# Substitutions in a minibinder against a DUF6922 protein

The target was a DUF6922 domain-containing protein from the Parcubacteria group, possibly a single domain of it.

Target sequence: MKQTREGASKKQLPEMFRPFLWWAKWEDIDIKEDKEDIIVSAINEGTLDHWRWLINTYGKETIRKVLEKRLATEFHPESRSLAKLIFSISNFQHARKGVH

Starting design: NELEQALKSMLSQLRKQGSPEYEELAKIVEGILKQLKKKPDEKAIKELRSMRKELEELKSKTDDELFKDVAQVAINLVNEIEAIFKEIIKKQQ

Folding the sequences together gives this model.
């Protein structure tokens, strides 16, 4: 299908992201400047529909690089494990030693 | 362990989707998780192979690239579990 009826390439964050970004001022969110926060929030709180949008928008490599800089504790265990496999993340970062 | 964590993570995410397609995949992943918790035997190997076949079929029916990625991750996990089970069974002989 080649027809693009709704302008699917608009550079605005889809409304499906709003429920877990409700603490942010929605009209101020910028897809490019807030990239890392959008990625982290969507991996953590979103569905696979959100993850698909991220892949289509930023690409898997960009997502991997963003997530590899983040602490493992920033993510729910269930989101972290799957994200690691989908985005080919070797390891998340650990605070100091990550262990005691 | 890492295999159990990965399966639980996948199951949780799949069930958040609320669509029949993802629920079908979730049921297979749940089956894999249950097999991982049982004693390894030849019946378990046969069941793992059956679940892998189901995953391949689901993967082939969709145009959803992310769905394919998730299904492939599940296939890879089945392969790892099967290999582990084969080693355990071999040591018991």
């Amino acid at each position: 299908m080649k027809q693009t009826r709704e302008g699917a390439s608009k550079k605005q964050l889809p409304e499906m992201f709003r429920p877990f970004l409700w603490w942010a001022k929605w009209e101020d969110i910028d897809i490019k400047e807030d990239k890392e926060d959008i990625i982290v929030s969507a991996i953590n709180e979103g569905t696979l529909d959100h993850w698909r949008w991220l892949i289509n928008t930023y690409g898997k490599e960009t997502i991997r690089k963003v997530l590899e800089k983040r602490l493992a504790t920033e993510f729910h265990p269930e989101s972290r494990s799957l994200a690691k496999l989908i985005f080919s993340i070797s390891n998340f970062q650990h605070a100091r030693k990550g262990v005691h | 362990n890492e295999l159990e964590q990965a399966l639980k993570s996948m199951l949780s995410q799949l069930r958040k989707q609320g669509s029949p397609e993802y629920e079908e995949l979730a049921k297979i992943v749940e089956g894999i998780l249950k097999q991982l918790k049982k004693k390894p035997d030849e019946k378990a190997i046969k069941e793992l192979r059956s679940m892998r076949k189901e995953l391949e079929e689901l993967k082939s029916k969709t145009d959803d690239e992310l769905f394919k990625d998730v299904a492939q991750v599940a296939i890879n996990l089945v392969n790892e579990i099967e290999a582990i089970f084969k080693e355990i069974i071999k040591k018991q002989q």

This 93-residue minibinder sat on the target mainly through helices 1 and 4. Helix 1 lay along target Glu78, Ser79, Ser81 and Leu82 and reached Thr47 and Leu48. Helix 4 covered target Leu48, Trp51, Arg52 and Leu85. Binder Asp64 and Asp69 formed salt bridges with target Arg52 and Lys60, respectively.

All structures and effects on binding here were computed, not measured. Each variant was built on the best design so far and compared with it.

## 1. Q5N and S12R

Q5N with S12R was predicted to be neutral for binding. In binder helix 1, Asn5 grazed target Ser81 as glutamine had. Arg12 lay against target Glu78 like the serine before it, forming no salt bridge despite the opposite charges. Neither substitution was kept.

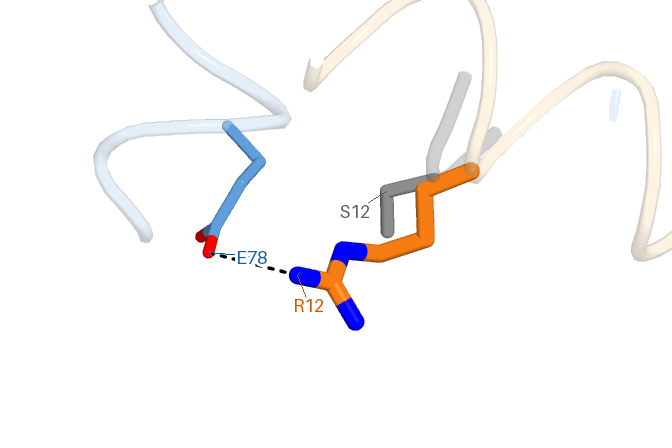
S12R beside target Glu78, with the old side chain gray, the new one orange and target residues blue. These views use one predicted model apiece and draw its polar contacts as dashes; some don't hold up in repeat predictions, and the text doesn't count them.

## 2. Q17M and D69P

The Q17M and D69P variant was expected to bind far less tightly. Binder Gln17 had packed against target Thr47 and Leu48 and hydrogen-bonded to the Leu48 backbone, a bond methionine's side chain cannot make. Proline removed the charge that paired with target Lys60 and may have distorted helix 4. No reliable pose emerged, and both were discarded.

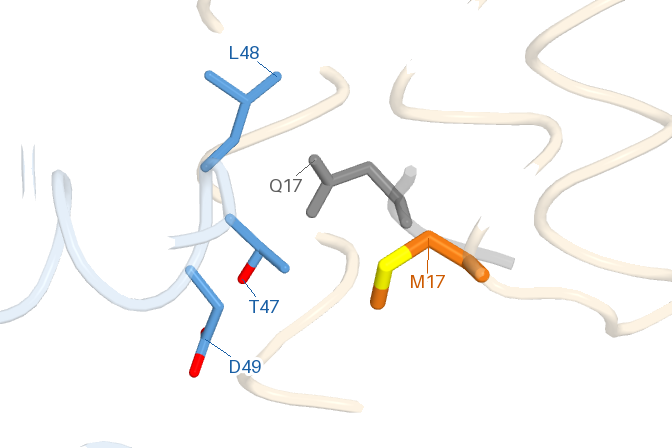
Q17M with target Thr47, Leu48 and Asp49.

## 3. Q5N and D64A

Q5N with D64A made the binder a weaker predicted partner. The model could not place it confidently, and it was dropped. Since Q5N had been tolerated in variant 1, the likelier cause was D64A, which removed the loop carboxylate that paired with target Arg52.

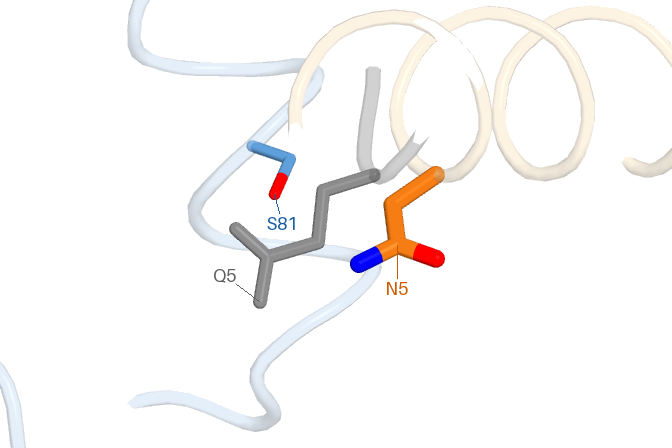
Q5N near target Ser81.

## 4. Q13S and D64E

With Q13S and D64E, computed binding was poorer. Binder Gln13 had hydrogen-bonded to target Ser79 and touched Leu82, which serine might be too short to reach. Glu64 preserved the charge facing target Arg52 but lengthened the side chain. The pose was uncertain, blame could not be assigned, and neither was retained.

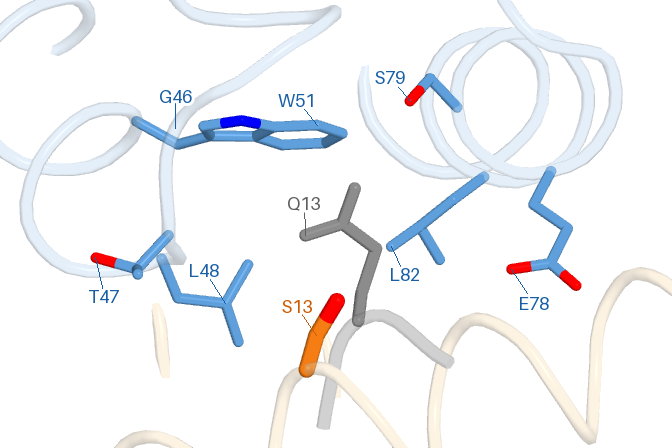
Q13S with target residues including Leu48, Ser79 and Leu82.

## 5. A6L and Q13W

Following A6L and Q13W, the binder was predicted to bind much less tightly. Binder Ala6 had only brushed target Ser81 and Leu85, while Gln13 had bonded to Ser79. Enlarging both may have crowded helix 1 off the surface, though no dependable pose was available to show it. The pair was rejected.

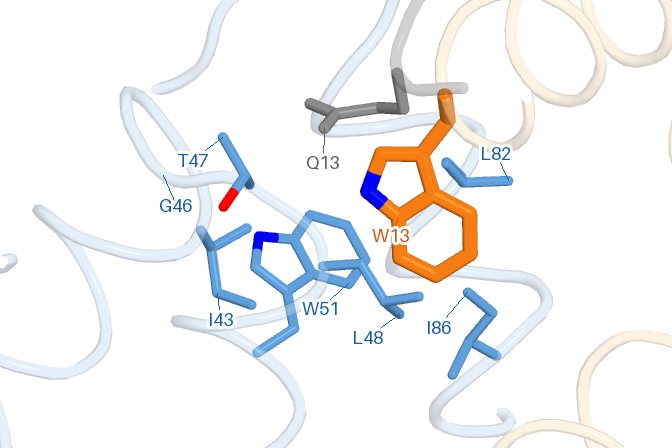
Q13W among target residues including Leu48, Trp51 and Leu82.

## 6. S19E

S19E was computed to be neutral for binding. This binder loop serine had made no consistent target contact. Glutamate brought a negative charge near target Asp49, apparently at little cost, perhaps because an exposed side chain can turn away. Ser19 stayed.

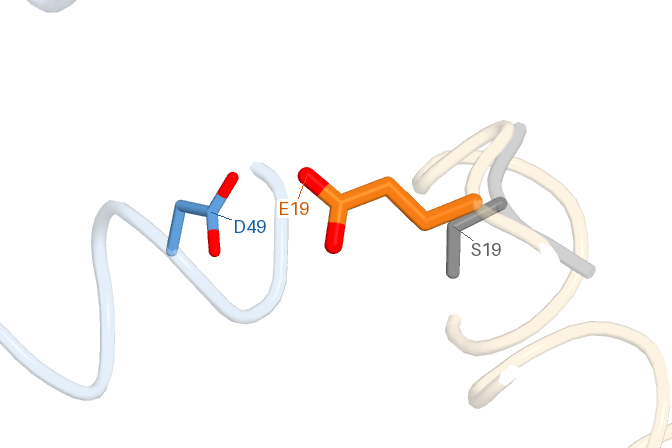
S19E near target Asp49.

## 7. Q5D and S9L

The Q5D and S9L variant was expected to bind about as tightly as the best design so far. Binder Leu9 gave up serine's hydrogen bonds to the backbone of target Glu78 and Leu82, and packed against Glu78, Ser79 and Leu82. Asp5 lay against the like-charged Glu78, and binder Gln13 shifted from target Ser79 and Leu82 toward Gly46 and Thr47. Gains and losses may have cancelled, and neither substitution advanced.

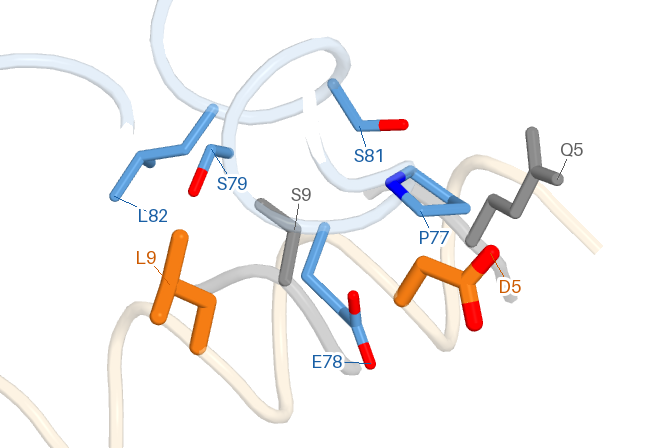
S9L and Q5D along target Pro77, Glu78, Ser79, Ser81 and Leu82.

## 8. L66K and D69S

L66K with D69S left the binder far weaker in the prediction. Binder Leu66 had rested on target Leu48, Trp51 and Arg52, so lysine would put a positive charge on a largely nonpolar patch beside an arginine. Ser69 could not form the salt bridge to target Lys60. Either could explain the lack of a convincing pose, and both were dropped.

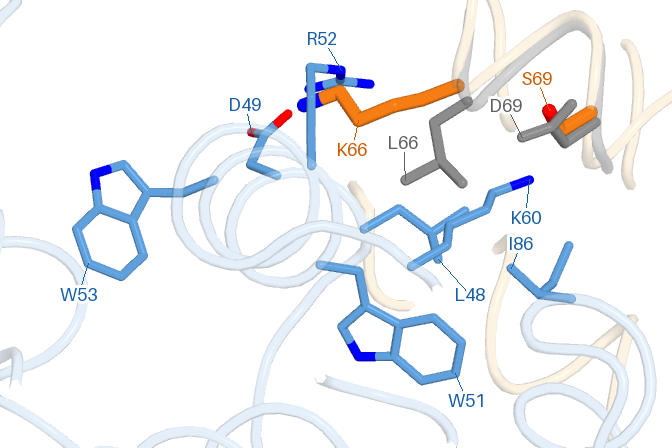
L66K and D69S laid onto the earlier design's pose, with target residues including Leu48, Trp51, Arg52 and Lys60.

## 9. V73R

With V73R, predicted binding was far poorer. Binder Val73 in helix 4 had packed against target Leu85, and the variant had no trustworthy pose. A long, charged side chain probably suited this hydrophobic spot badly, so valine remained.

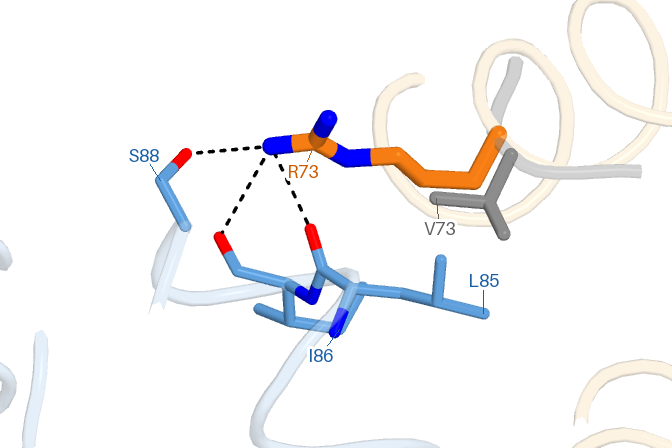
V73R with target Leu85, Ile86 and Ser88.

## 10. K16R and V73L

Following K16R and V73L, the binder was expected to hold the target much more loosely. Binder Lys16 had only skimmed target Asn44 through Thr47, and arginine conserved its charge. Leu73 was still hydrophobic but larger than valine, so together with variant 9 this hinted at limited room beside target Leu85. The pose was unresolved and V73L was not tested alone. Neither was kept.

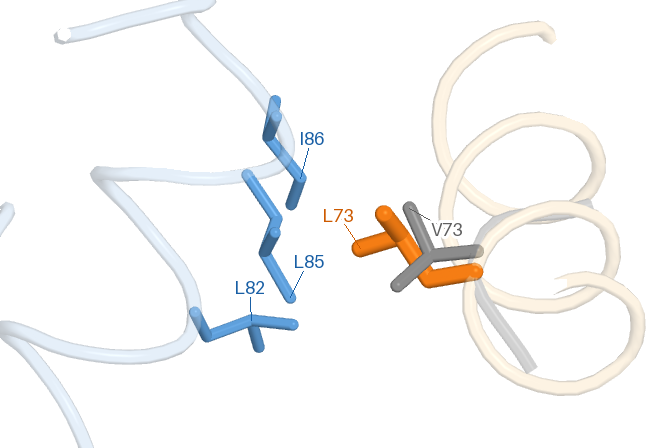
V73L with target Leu82, Leu85 and Ile86.

## 11. E54K and V70L

E54K with V70L was predicted to benefit binding. Binder Val70 had scarcely reached target Leu48 and Ile86, whereas leucine packed against Leu82 and Ile86. Position 54 in helix 3 made no stable target contact either way, so better hydrophobic filling was the plausible, though not isolated, cause. Binder Ser9 lost its bond to the target Leu82 backbone, and Ser12 left Glu78. Both substitutions were carried forward.

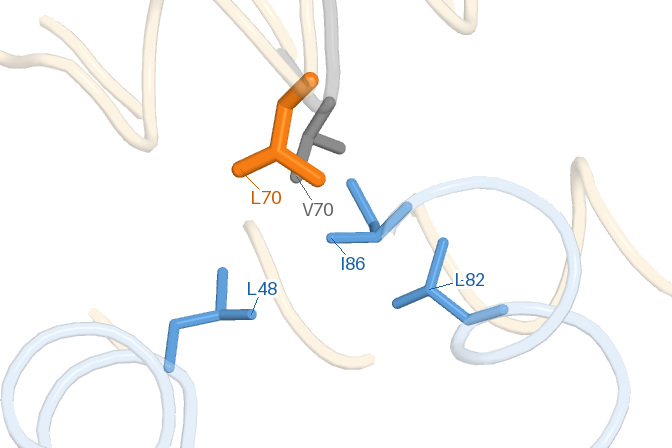
V70L with target Leu48, Leu82 and Ile86.

## 12. S9L

Taken alone, S9L was expected to make binding far tighter. Binder Ser9 by now only packed against target Glu78, while leucine also reached Ser79 and Leu82. Binder Ala6 settled against target Ser81 and Leu82, and Glu2 against Ser81, although Gln13 left Leu82.

The same leucine had brought no net gain in variant 7. Here Asp5 was absent, Leu70 was present and serine had less hydrogen bonding to lose, any of which might account for the difference. S9L was kept.

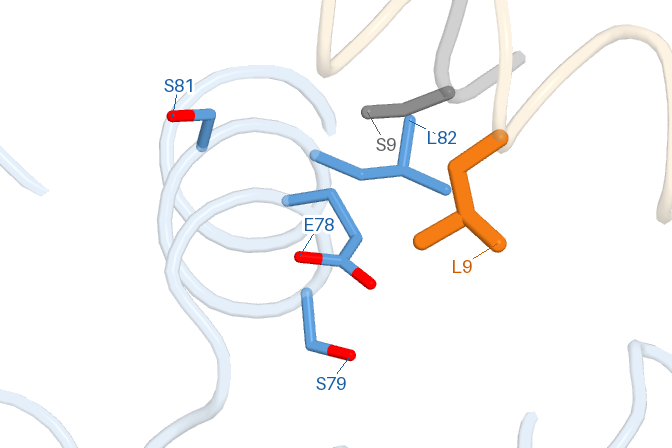
S9L with target Glu78, Ser79, Ser81 and Leu82.

## 13. S12R and K39P

S12R with K39P left predicted binding about equal. Neither position 12 nor loop position 39 contacted the target consistently, before or after. Binder Gln13 lost a hydrogen bond to the target Leu48 backbone without evident cost. The pair was not adopted.

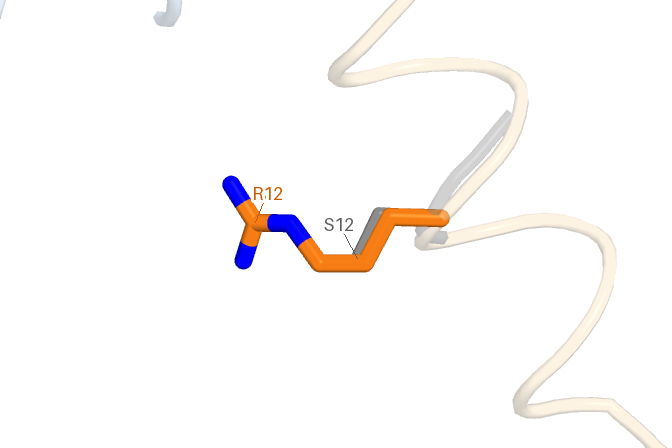
S12R, with no target residue close enough to draw.

## 14. G18P

With G18P, computed binding was comparable. Proline restricts a backbone much more than glycine does, but neither residue engaged the target from this binder loop position. Gly18 was retained.

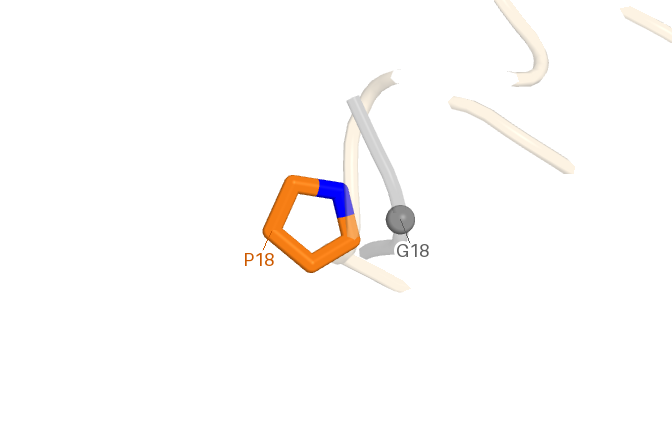
G18P, with no target residue near enough to show.

## 15. S12R and Y22D

Following S12R and Y22D, the binder was predicted to bind more tightly. Binder Arg12 now formed a salt bridge with target Glu78. In helix 2, Tyr22 had packed against target Leu48 and hydrogen-bonded to Arg52, while Asp22 merely grazed Arg52. Binder Leu14 gained contact with target Leu48, Gln5 with Pro77 and Leu66 with Ile86, although Glu2 left Ser81 and Gln13 lost its bond to the Leu48 backbone.

S12R had brought no gain in variants 1 and 13, so removing the bulky ring may have let the binder reseat. Y22D was never tested alone, however, and both were carried forward.

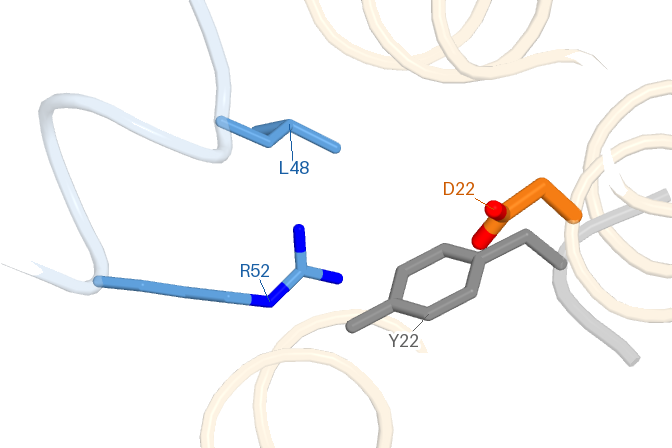
Y22D with target Leu48 and Arg52.

## 16. Q5N and N76D

Q5N with N76D was computed to be neutral. The shorter binder Asn5 kept contact with target Glu78 but lost Pro77, and position 76 had no lasting target contact in either form. Binder Val73 also slipped off target Ile86. Neither substitution was kept.

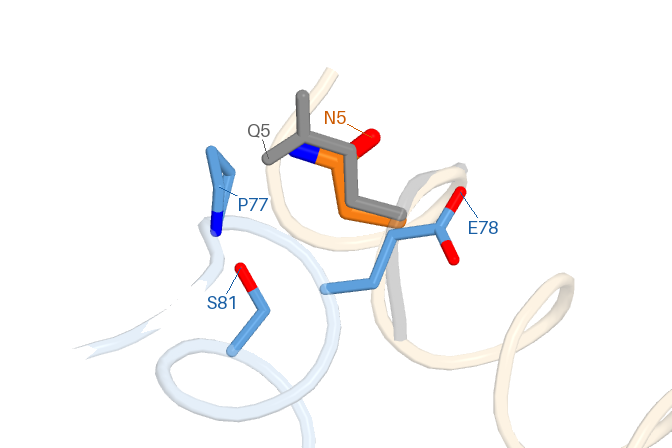
Q5N with target Pro77, Glu78 and Ser81.

## 17. L14M

The L14M variant was expected to bind less tightly. Binder Leu14 had packed against target Leu48, which methionine only brushed, and Val73 lost target Ile86. That second loss had been tolerated in variant 16, suggesting that leucine's branched shape mattered at position 14. Leu14 stayed.

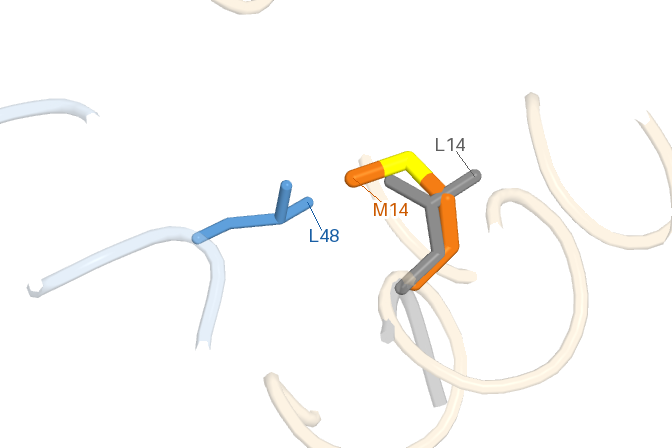
L14M beside target Leu48.

## 18. Q5N and P40A

Q5N with P40A left the binder about equally strong in the prediction. Binder Asn5 again held target Glu78 without Pro77, implying that the Pro77 contact was dispensable. Loop position 40 made no regular target contact as proline or alanine. Neither was adopted.

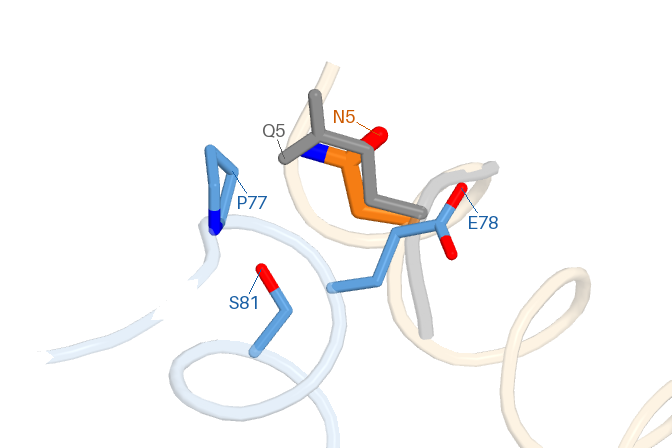
Q5N near target Pro77, Glu78 and Ser81.

## 19. A6Y and Q13T

With A6Y and Q13T, predicted binding was far poorer. Binder Ala6 had fitted against target Ser81 and Leu82, but tyrosine lay on Leu85 instead. Binder Gln5 lost target Pro77 and Glu78, and Leu9 lost Ser79, as though the ring had levered helix 1 away.

Binder Thr13 kept target Leu48 and added Leu82, Asp22 gained a salt bridge with Arg52, and Leu66 reached Ile55, but these did not compensate. As in variant 5, positions 6 and 13 changed together, so neither could be blamed alone. Both were rejected.

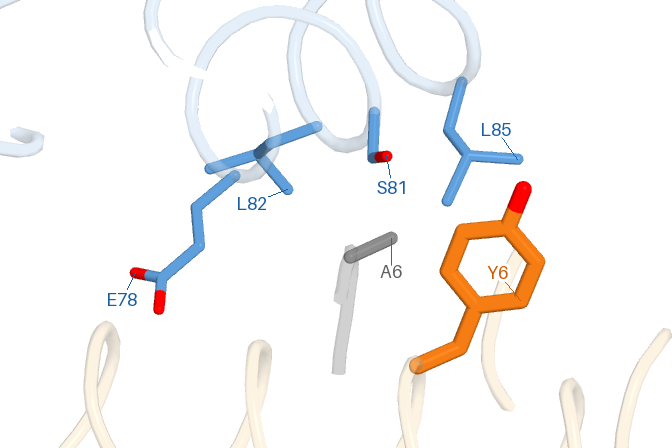
A6Y with target Glu78, Ser81, Leu82 and Leu85.

## What the target wants from a binder

The best design overall was variant 15, carrying S9L, S12R, Y22D, E54K and V70L. It had a confidently modelled interface and was predicted to bind far better than the starting design.

Final sequence: NELEQALKLMLRQLRKQGSPEDEELAKIVEGILKQLKKKPDEKAIKELRSMRKKLEELKSKTDDELFKDLAQVAINLVNEIEAIFKEIIKKQQ

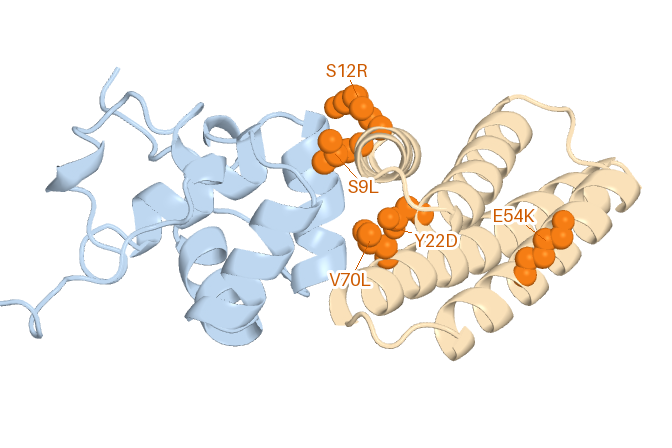
The final complex, with the target pale blue, the binder pale orange and side chains that differ from the start as orange spheres.

The predictions favored well-fitted hydrophobic cover over target Leu48, Leu82, Leu85 and Ile86. It came from binder leucines at 9, 14, 66 and 70, with Met10 and Val73. The single substitutions gave the clearest evidence, supporting leucine at 9 and 14 and valine over arginine at 73.

Around this patch, the favored design paired binder Arg12 with target Glu78, Asp64 with Arg52 and Asp69 with Lys60. Binder Gln13 and Gln17 lay against target Leu48, with Gln17 also hydrogen-bonding to Arg52. Changes at binder positions 5, 18, 19, 39, 40 and 76 could be made with little predicted effect.

The predictions argued against bulk at binder positions 6 and 73, positive charge in the hydrophobic patch, proline within helix 4, and replacing Gln13, Gln17, Asp64 or Asp69. Most of these warnings came from paired substitutions, so the individual causes remained inferences.